The binder covered a patch of the DNA-binding transcriptional activator BglJ formed by two helical segments and the loops that follow them. This surface mixed exposed hydrophobic side chains with a few charged ones and with backbone groups open to hydrogen bonding. The binder was a nanobody, numbered here sequentially along its chain. Every structure and binding effect described was predicted by computation, and none was measured.

Target sequence: MENRIAKGNVALIEKCVMSSIGMKSLFDAFPDCQYKLHIFPTQSAFQKAMLSTPFSVVIFSLSAMREDRRMGLAYLAELAVNFPRVRRLVIADDDAEARLIDSLSPSPLDGVLSKASSLAQFAGKALFIIEQ

Starting binder: QVQLQESGGGVVGPGGSLRLACAFSGRIFNNFAIAWFRQTPGEERDFVAAIMLGMPITSYGDFVEGRFTITRDNAKNTVNLQMNFLKPEDTADYYCAAKDFRPYDSRYAYWGQGTQVTVSS

Co-folded model of the target and the binder:
């Protein structure tokens, strides 16, 4: 229990319950994983947690960001300015959106994930990026 | 150069109240988050409360359970912790700490010297 907190904290900002459960289940399946996953349904909940918990990785769902009206490519550029010392990933709604974001140069992100991926591919890619 | 100075610690009986203050100087106050931590000898620091100075966002450790209130005074560049209904287990050194929030830093990099709170019968 206590060992899982020693390495780092990962924030997932995501409203979709099924995606959140899937990601949590895959993190739990790696008992040697030194990262703890925290899931926030809103950006406001994440901002509150940032006061007490040091996050080293942040994963933003673009669908959750659109509902909070903080959308578009300008927002992605702001992530790099506002979170320069944190690994930044986004979850795109489909593969086409993911490829568009992934084609940005220079990239404001450490990785882009797609909801169209299988759950195993999604979590595997996320964990690979987080661990470097 | 960011500097933090705590005050207001002391000795109080169970159920009593204390008000801690953290004076901040050296950089733009509103670009920071300010937190209180506490520590007993031989243990790791516990998160007590925090306030984001540029937004109306606060957070409290679970053990606080509504007994403490963190507030800010922008005119004096201070953050206050009102502690009510104090219990013997609240006895600790209390530290004020600050982190950059614009841009975000995950670490509380700046720390005060601490102030002792003792709750005894």
């Amino acid at each position: 229990m206590e060992n899982r907190i020693a390495k780092g904290n990962v924030a997932l900002i995501e409203k979709c319950v099924m995606s959140s459960i899937g990601m949590k289940s895959l993190f739990d399946a790696f008992p040697d994983c030194q990262y703890k996953l925290h899931i926030f349904p809103t950006q406001s909940a994440f901002q509150k947690a940032m006061l007490s918990t040091p996050f080293s990785v942040v994963i933003f769902s673009l669908s959750a960001m659109r509902e909070d009206r903080r959308m578009g490519l300008a927002y992605l550029a702001e992530l790099a300015v506002n979170f320069p010392r944190v690994r930044r990933l986004v979850i795109a709604d489909d593969d086409a959106e993911a490829r568009l974001i992934d084609s940005l140069s220079p990239s404001p992100l450490d990785g882009v994930l797609s909801k169209a991926s299988s759950l195993a591919q999604f979590a595997g890619k996320a964990l690979f990026i987080i661990e470097q | 150069q960011v500097q933090l100075q705590e005050s207001g610690g002391g000795v109080v009986g169970p159920g009593g109240s204390l008000r801690l203050a953290c004076a901040f100087s050296g950089r733009i106050f509103n670009n920071f988050a300010i937190a209180w931590f506490r520590q007993t000898p031989g243990e790791e620091r516990d998160f007590v409360a925090a306030i984001m100075l540029g937004m109306p966002i606060t957070s409290y450790g679970d053990f606080v359970e509504g007994r403490f209130t963190i507030t800010r005074d922008n005119a004096k560049n201070t953050v206050n912790l009102q502690m009510n209904f104090l219990k013997p287990e609240d006895t600790a050194d209390y530290y004020c700490a600050a982190k950059d929030f614009r841009p975000y830093d995950s670490r509380y990099a700046y720390w005060g010297q601490g102030t002792q709170v003792t709750v005894s019968s």

At the start, the binder's framework and CDR2 lay against the target helix running from Gln47 to Ser52, while CDR3 reached across to the target's Pro54 and the stretch from Asn82 to Val86. Each step made substitutions in the parent sequence, the best design up to that point, and was compared with it.

The first step, Y108I, replaced a CDR3 tyrosine that packed against the target's Leu51 and hydrogen-bonded to its backbone. Under Y108I, predicted binding was much worse, and the parent stayed. No reliable pose emerged. Isoleucine is hydrophobic but shorter and has no hydroxyl, so the tyrosine's reach and hydrogen bond probably mattered.

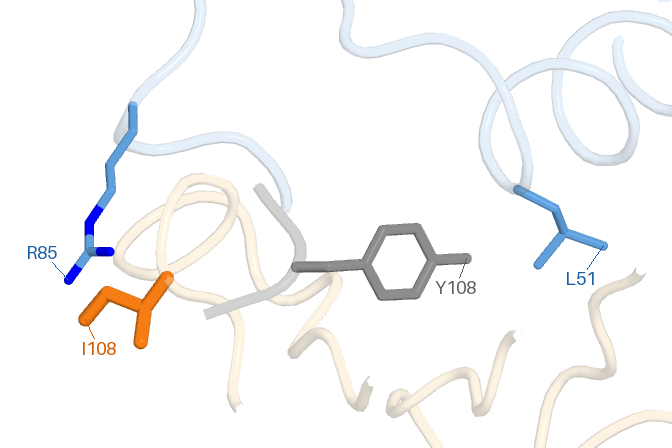
Y108I overlaid on the parent pose near target Leu51 and Arg85, with the old side chain gray, the new one orange and target residues blue. Here and below, any dashes link polar atoms that lie close in one sampled model; the text counts only contacts that most of the models share.

Next came A33R/S59T/S106N/Y108D. On the target, Ala33 had grazed Leu51, Ser59 had packed on Lys48 and Leu51, Ser106 had met Pro54, and Tyr108 had held Leu51. Adding these substitutions was expected to make binding far weaker, and they were dropped. The binder could not be placed with confidence. Losing Tyr108 may have sufficed, though the four effects could not be separated.

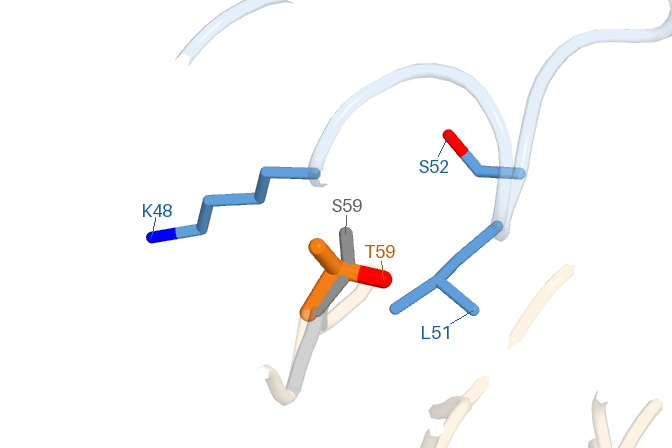
S59T overlaid on the parent pose, with target Lys48, Leu51 and Ser52.

In I57V/Y104G/R107P/A109S, Ile57 had rested on the target's Gln47 and Lys48, while Arg107 and Ala109 had no steady partners. Tyr104 had packed on target Met50, Phe83 and Val86, with a backbone-to-backbone hydrogen bond to Asn82. The variant behaved in the model as a severely compromised binder and was discarded. Its pose was uncertain, perhaps because glycine and proline together changed how CDR3 could bend.

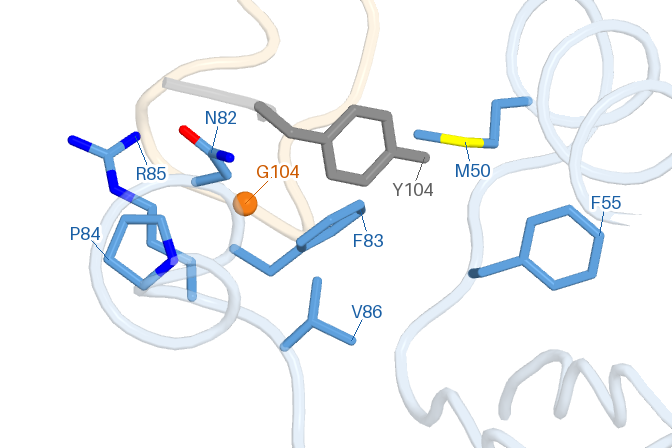
Y104G overlaid on the parent pose, with target Met50, Phe55 and Asn82 through Val86.

A50V/F101R/R107F/Y108T changed Ala50 and Tyr108, both against the target's Leu51, along with Phe101 on target Met50 and the unengaged Arg107. Predicted binding fell far below that of the parent, which was retained. No dependable complex was found. The loss of Tyr108, or a charge placed beside methionine, could have been responsible.

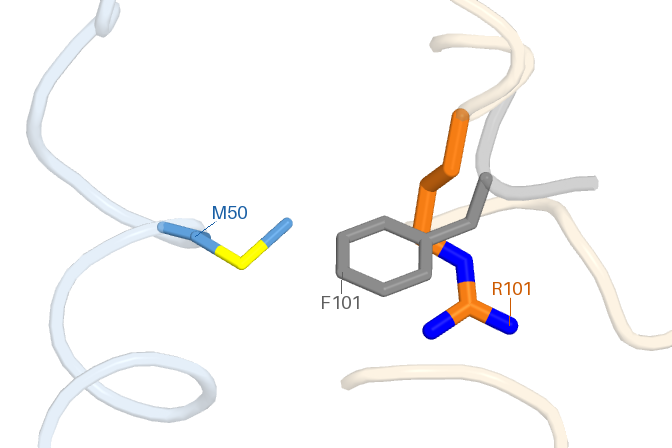
F101R overlaid on the parent pose beside target Met50.

A33I/I57L/T58Q/Y104V altered Ala33 and Thr58, which only brushed the target's first helical segment, Ile57, which packed on it, and Tyr104, which lay among target Met50, Phe83 and Val86. Per the model, the set probably lowered affinity sharply, and it was not kept. With no trustworthy pose, the cause could not be assigned to one substitution.

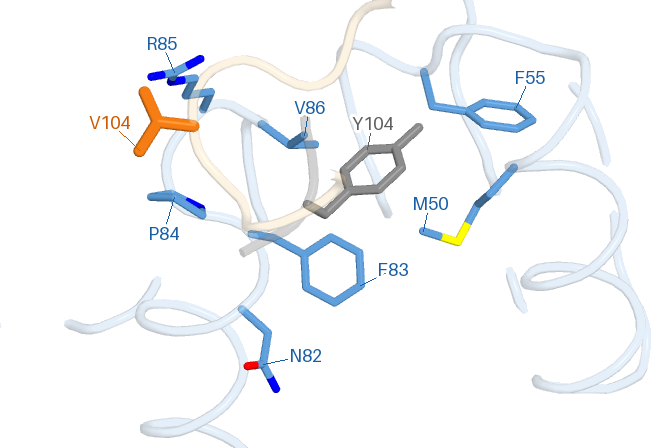
Y104V overlaid on the parent pose, with target Met50, Phe55 and Asn82 through Val86.

Y104F removed only the hydroxyl from that same tyrosine, leaving the ring that had packed on the target's Met50, Phe83 and Val86. Under Y104F, modelled binding was far worse, so the parent stood. The pose became unreliable. The contacts did not explain this, since the tyrosine's hydrogen bond had come from its backbone.

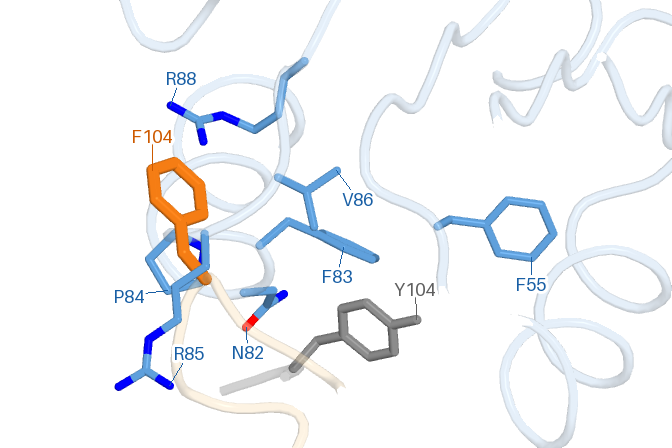
Y104F overlaid on the parent pose, with target Phe55, Asn82 through Val86, and Arg88.

Y104K put a flexible, charged side chain in place of the ring in that hydrophobic cluster. Adding Y104K was predicted to make binding tighter, and the variant became the parent sequence. The pose shifted, and Lys104 packed along the target's Arg85. Binder Asn31 gained hydrogen bonds to the backbone of target Val81 and Asn82, and binder Met52 reached target Phe83. Meanwhile binder Phe47, Lys99 and Pro103 lost their holds on target Leu51, Met50 and Pro84, respectively. Because lysine and arginine carry like charges, the benefit more likely came from the new seating than from their pairing.

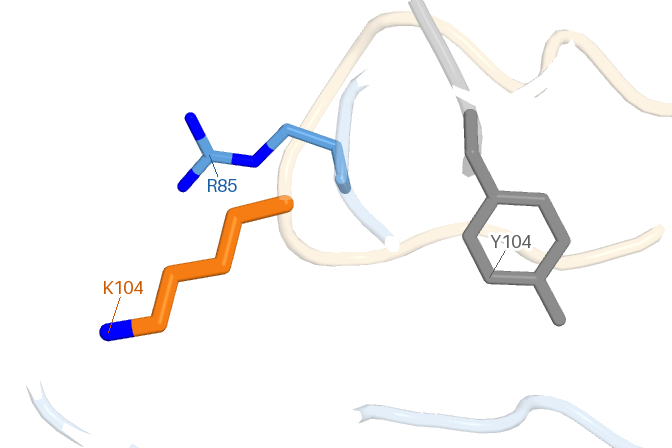
Y104K beside target Arg85, with the old binder laid onto the new pose.

N30G/K104H/Y108W changed Asn30, which grazed the target's Asn82, Lys104 on target Arg85, and Tyr108, still bonded to the backbone of target Leu51. The variant was modelled as a much poorer binder and set aside. It had no well-defined pose. Tryptophan is aromatic but presents its hydrogen-bond donor differently from tyrosine, which may have contributed.

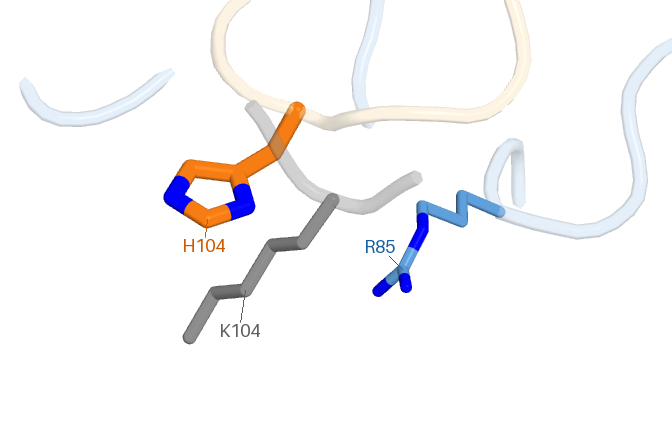
K104H beside target Arg85.

In I57A/T58E/F101D/Y108V, Ile57 and Phe101 had both packed on the target's Leu51 and Phe83, with Ile57 also touching Gln47. Thr58 had been peripheral, and Tyr108 had made its usual bond. Computed binding dropped steeply against the parent, which stayed. No convincing pose remained, plausibly because the set stripped away hydrophobic packing as well as the tyrosine.

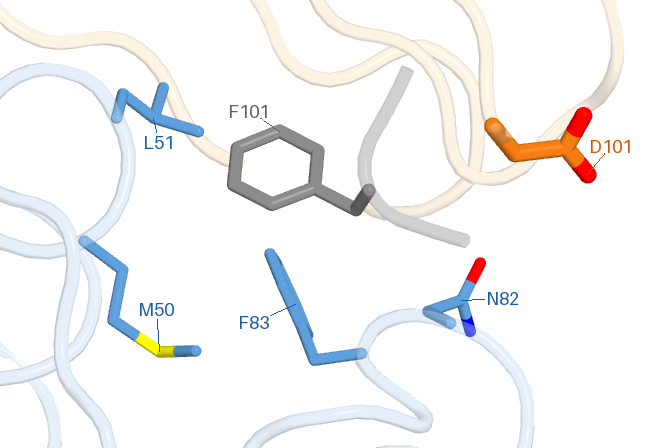
F101D overlaid on the parent pose, with target Met50, Leu51, Asn82 and Phe83.

N31L/I57N/T58Y/F101I revisited those first three positions and also replaced Asn31, which bonded to the backbone of target Val81 and Asn82. According to the model, affinity probably fell greatly, and the set was rejected. The placement was again uncertain. Leucine's side chain cannot hydrogen-bond, and asparagine at 57 would cover a hydrophobic patch poorly, but neither was tested alone.

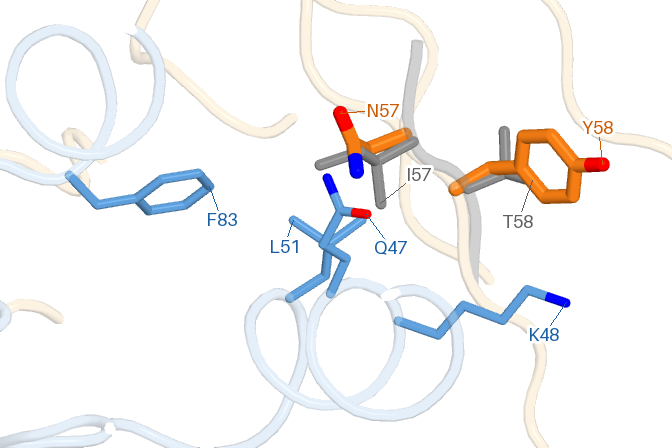
I57N and T58Y overlaid on the parent pose, with target Gln47, Lys48, Leu51 and Phe83.

M55Q/P103D/S106L replaced Met55, which packed on the target's Glu78, Leu79, Asn82 and Phe83, together with Pro103 and Ser106, which lightly touched target Arg85 and Pro54, respectively. Under these substitutions, predicted binding was better, and all three were carried forward. Gln55 and Asp103 made only glancing contact, whereas Leu106 packed on target Pro54 and Arg85. Binder Phe47 regained target Leu51, and binder Lys99 again bonded to the backbone of target Met50. Leucine's larger nonpolar surface may have helped, though the credit belonged to the set.

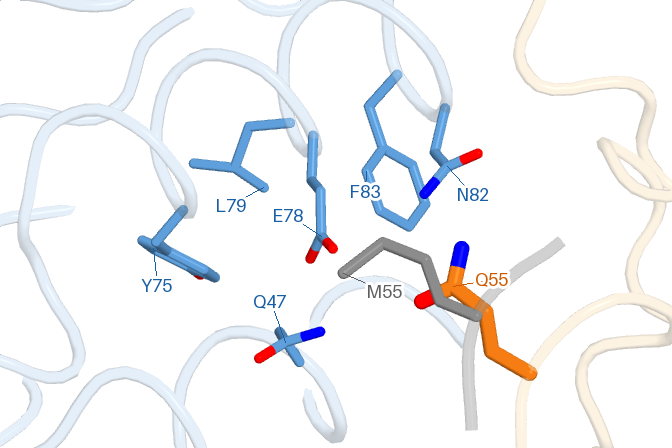
M55Q with target Gln47, Tyr75, Glu78, Leu79, Asn82 and Phe83.

A50E/S59W/Y108L changed three residues that packed on the target's Leu51. Ser59 also touched target Lys48 and bonded to its backbone, as Tyr108 did to that of Leu51. Adding this set was expected to weaken binding greatly, and it was dropped. No credible pose was obtained. Charge and bulk in a tight space, along with two lost hydroxyls, offered likely reasons.

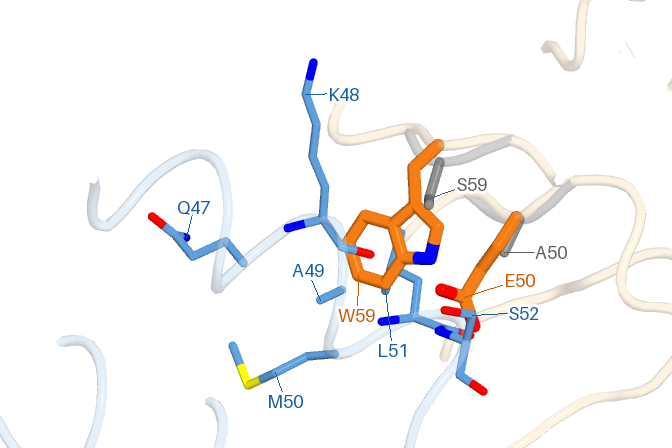
S59W and A50E overlaid on the parent pose, with target Gln47 through Ser52.

N31Y/S59R/R102I/L106Q replaced Asn31 and Ser59, with their bonds to the target backbone, Arg102, whose own backbone bonded to target Arg85, and Leu106 on target Pro54 and Arg85. The variant behaved as a badly compromised binder in the prediction, leaving the parent in place. Tyr31 kept only a slight contact, but new hydrogen bonds joined binder Arg59, Gln106 and Gln55 to target Ser52, the Phe55 backbone and Gln47, respectively. Ile102 kept the backbone bond and packed on target Pro84. However, binder Phe47, Ile57 and Phe101 all left target Leu51, suggesting that the added bonds could not repay the lost packing.

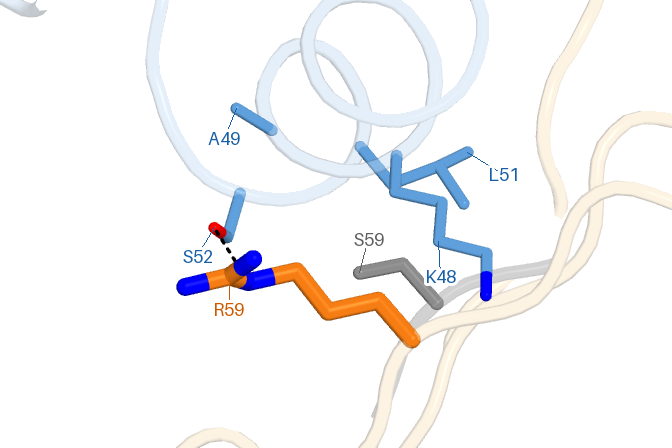
S59R with target Lys48, Ala49, Leu51 and Ser52.

R107L exchanged a CDR3 arginine that had no steady target contact. Predicted binding was about level with the parent, which was kept. Leu107 packed on the target's Pro54, but this contact at the rim apparently added little.

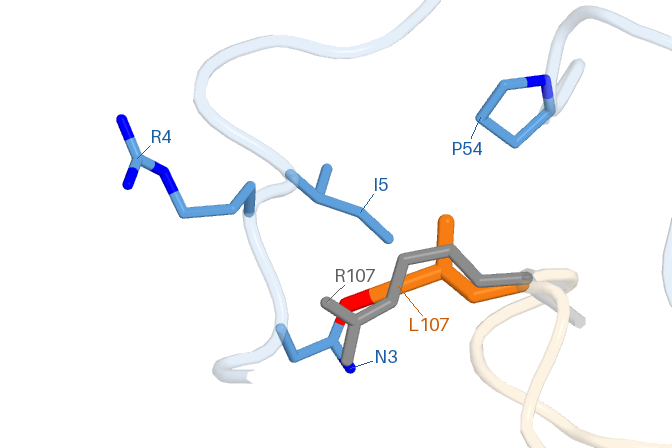
R107L with target Asn3, Arg4, Ile5 and Pro54.

In M52L/K99Y/R102Q, Met52 had packed on the target's Leu51 and Phe83, Lys99 had bonded to the backbone of target Met50, and Arg102 had bonded to target Arg85. Per the model, the set probably lowered affinity, and it was not adopted. Leu52 preserved the packing, and Gln102 kept its bond while adding target Pro84 and the Val81 backbone. Tyr99, though, only skimmed the target, binder Asn31 lost its bonds, and binder Ile57 left target Leu51. Those losses probably outweighed the gains.

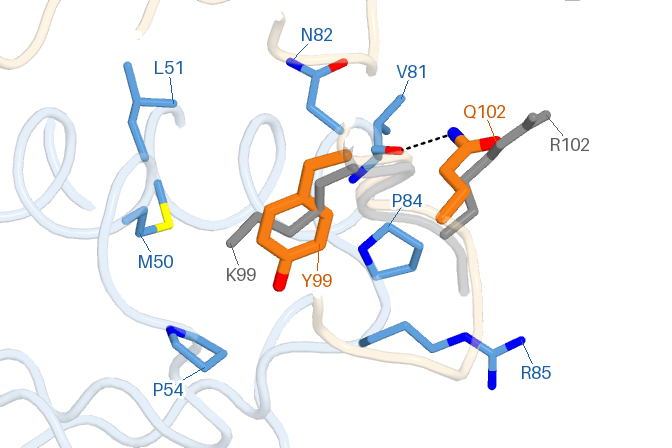
R102Q and K99Y with target Met50, Leu51, Pro54, Val81, Asn82, Pro84 and Arg85.

M52K/R102L/L106M/Y108I altered Met52 and Tyr108 around the target's Leu51, and Arg102 and Leu106 beside target Arg85. Under this set, computed binding was far worse, and the parent remained. No secure pose was found. Y108I had been damaging alone, and lysine at 52 likely suited its hydrophobic surroundings poorly.

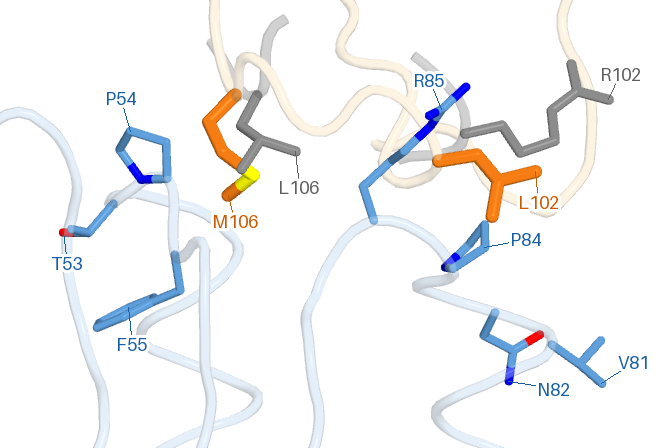
L106M and R102L overlaid on the parent pose, with target Thr53 through Phe55, Val81, Asn82, Pro84 and Arg85.

F29S/I57V/D100N/K104E changed Phe29 and Asp100, neither in steady contact, Ile57 on the target's Gln47, Lys48 and Leu51, and Lys104, by now only grazing target Arg85. Adding the set was predicted to tighten binding, and it became the parent. Ser29 and Asn100 stayed unengaged, and Val57 kept only target Gln47 and Lys48. Binder Arg102 gained a bond to the backbone of target Val81, while binder Asn31 lost its bonds and Phe101 left target Leu51. Glu104 may have suited the positive charge of Arg85, but it barely reached that residue, so the contacts did not clearly explain the gain.

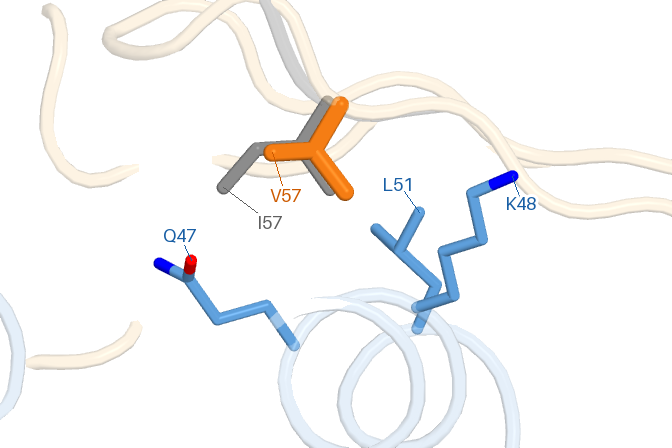
I57V with target Gln47, Lys48 and Leu51.

That design was the best overall, with a confidently modelled interface and predicted binding far better than at the start. It carried F29S/M55Q/I57V/D100N/P103D/Y104E/S106L.

Final binder: QVQLQESGGGVVGPGGSLRLACAFSGRISNNFAIAWFRQTPGEERDFVAAIMLGQPVTSYGDFVEGRFTITRDNAKNTVNLQMNFLKPEDTADYYCAAKNFRDEDLRYAYWGQGTQVTVSS

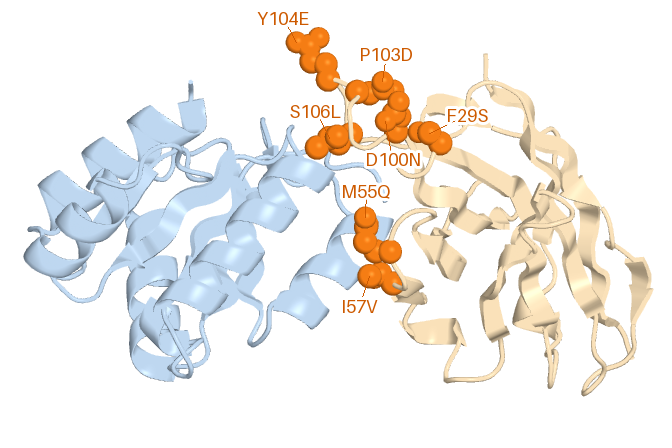
The final complex, with the target pale blue, the binder pale orange and side chains differing from the start as orange spheres.

The predictions favored a binder that surrounded the target's Leu51 and Phe83 with nonpolar side chains: Phe47, a small Ala50 and Met52 on Leu51, and Met52 and Phe101 on Phe83. At the edges, they favored an aliphatic residue at binder position 57 against target Gln47 and Lys48, and leucine at 106 against target Pro54 and Arg85. Hydrogen bonds to the target backbone completed the interface, from binder Ser59 to Lys48, Lys99 to Met50, Arg102 to Val81 and Tyr108 to Leu51. Binder position 104 did best with a flexible, charged side chain, and both signs appeared in improved designs, while position 107 accepted arginine or leucine.

The clearest thing to avoid was replacing Tyr108, since every variant without it was predicted to bind far worse. More tentatively, because the evidence came from combined substitutions, the predictions disfavored charge or extra bulk close to the target's Leu51, and trading its hydrophobic cover for new polar contacts.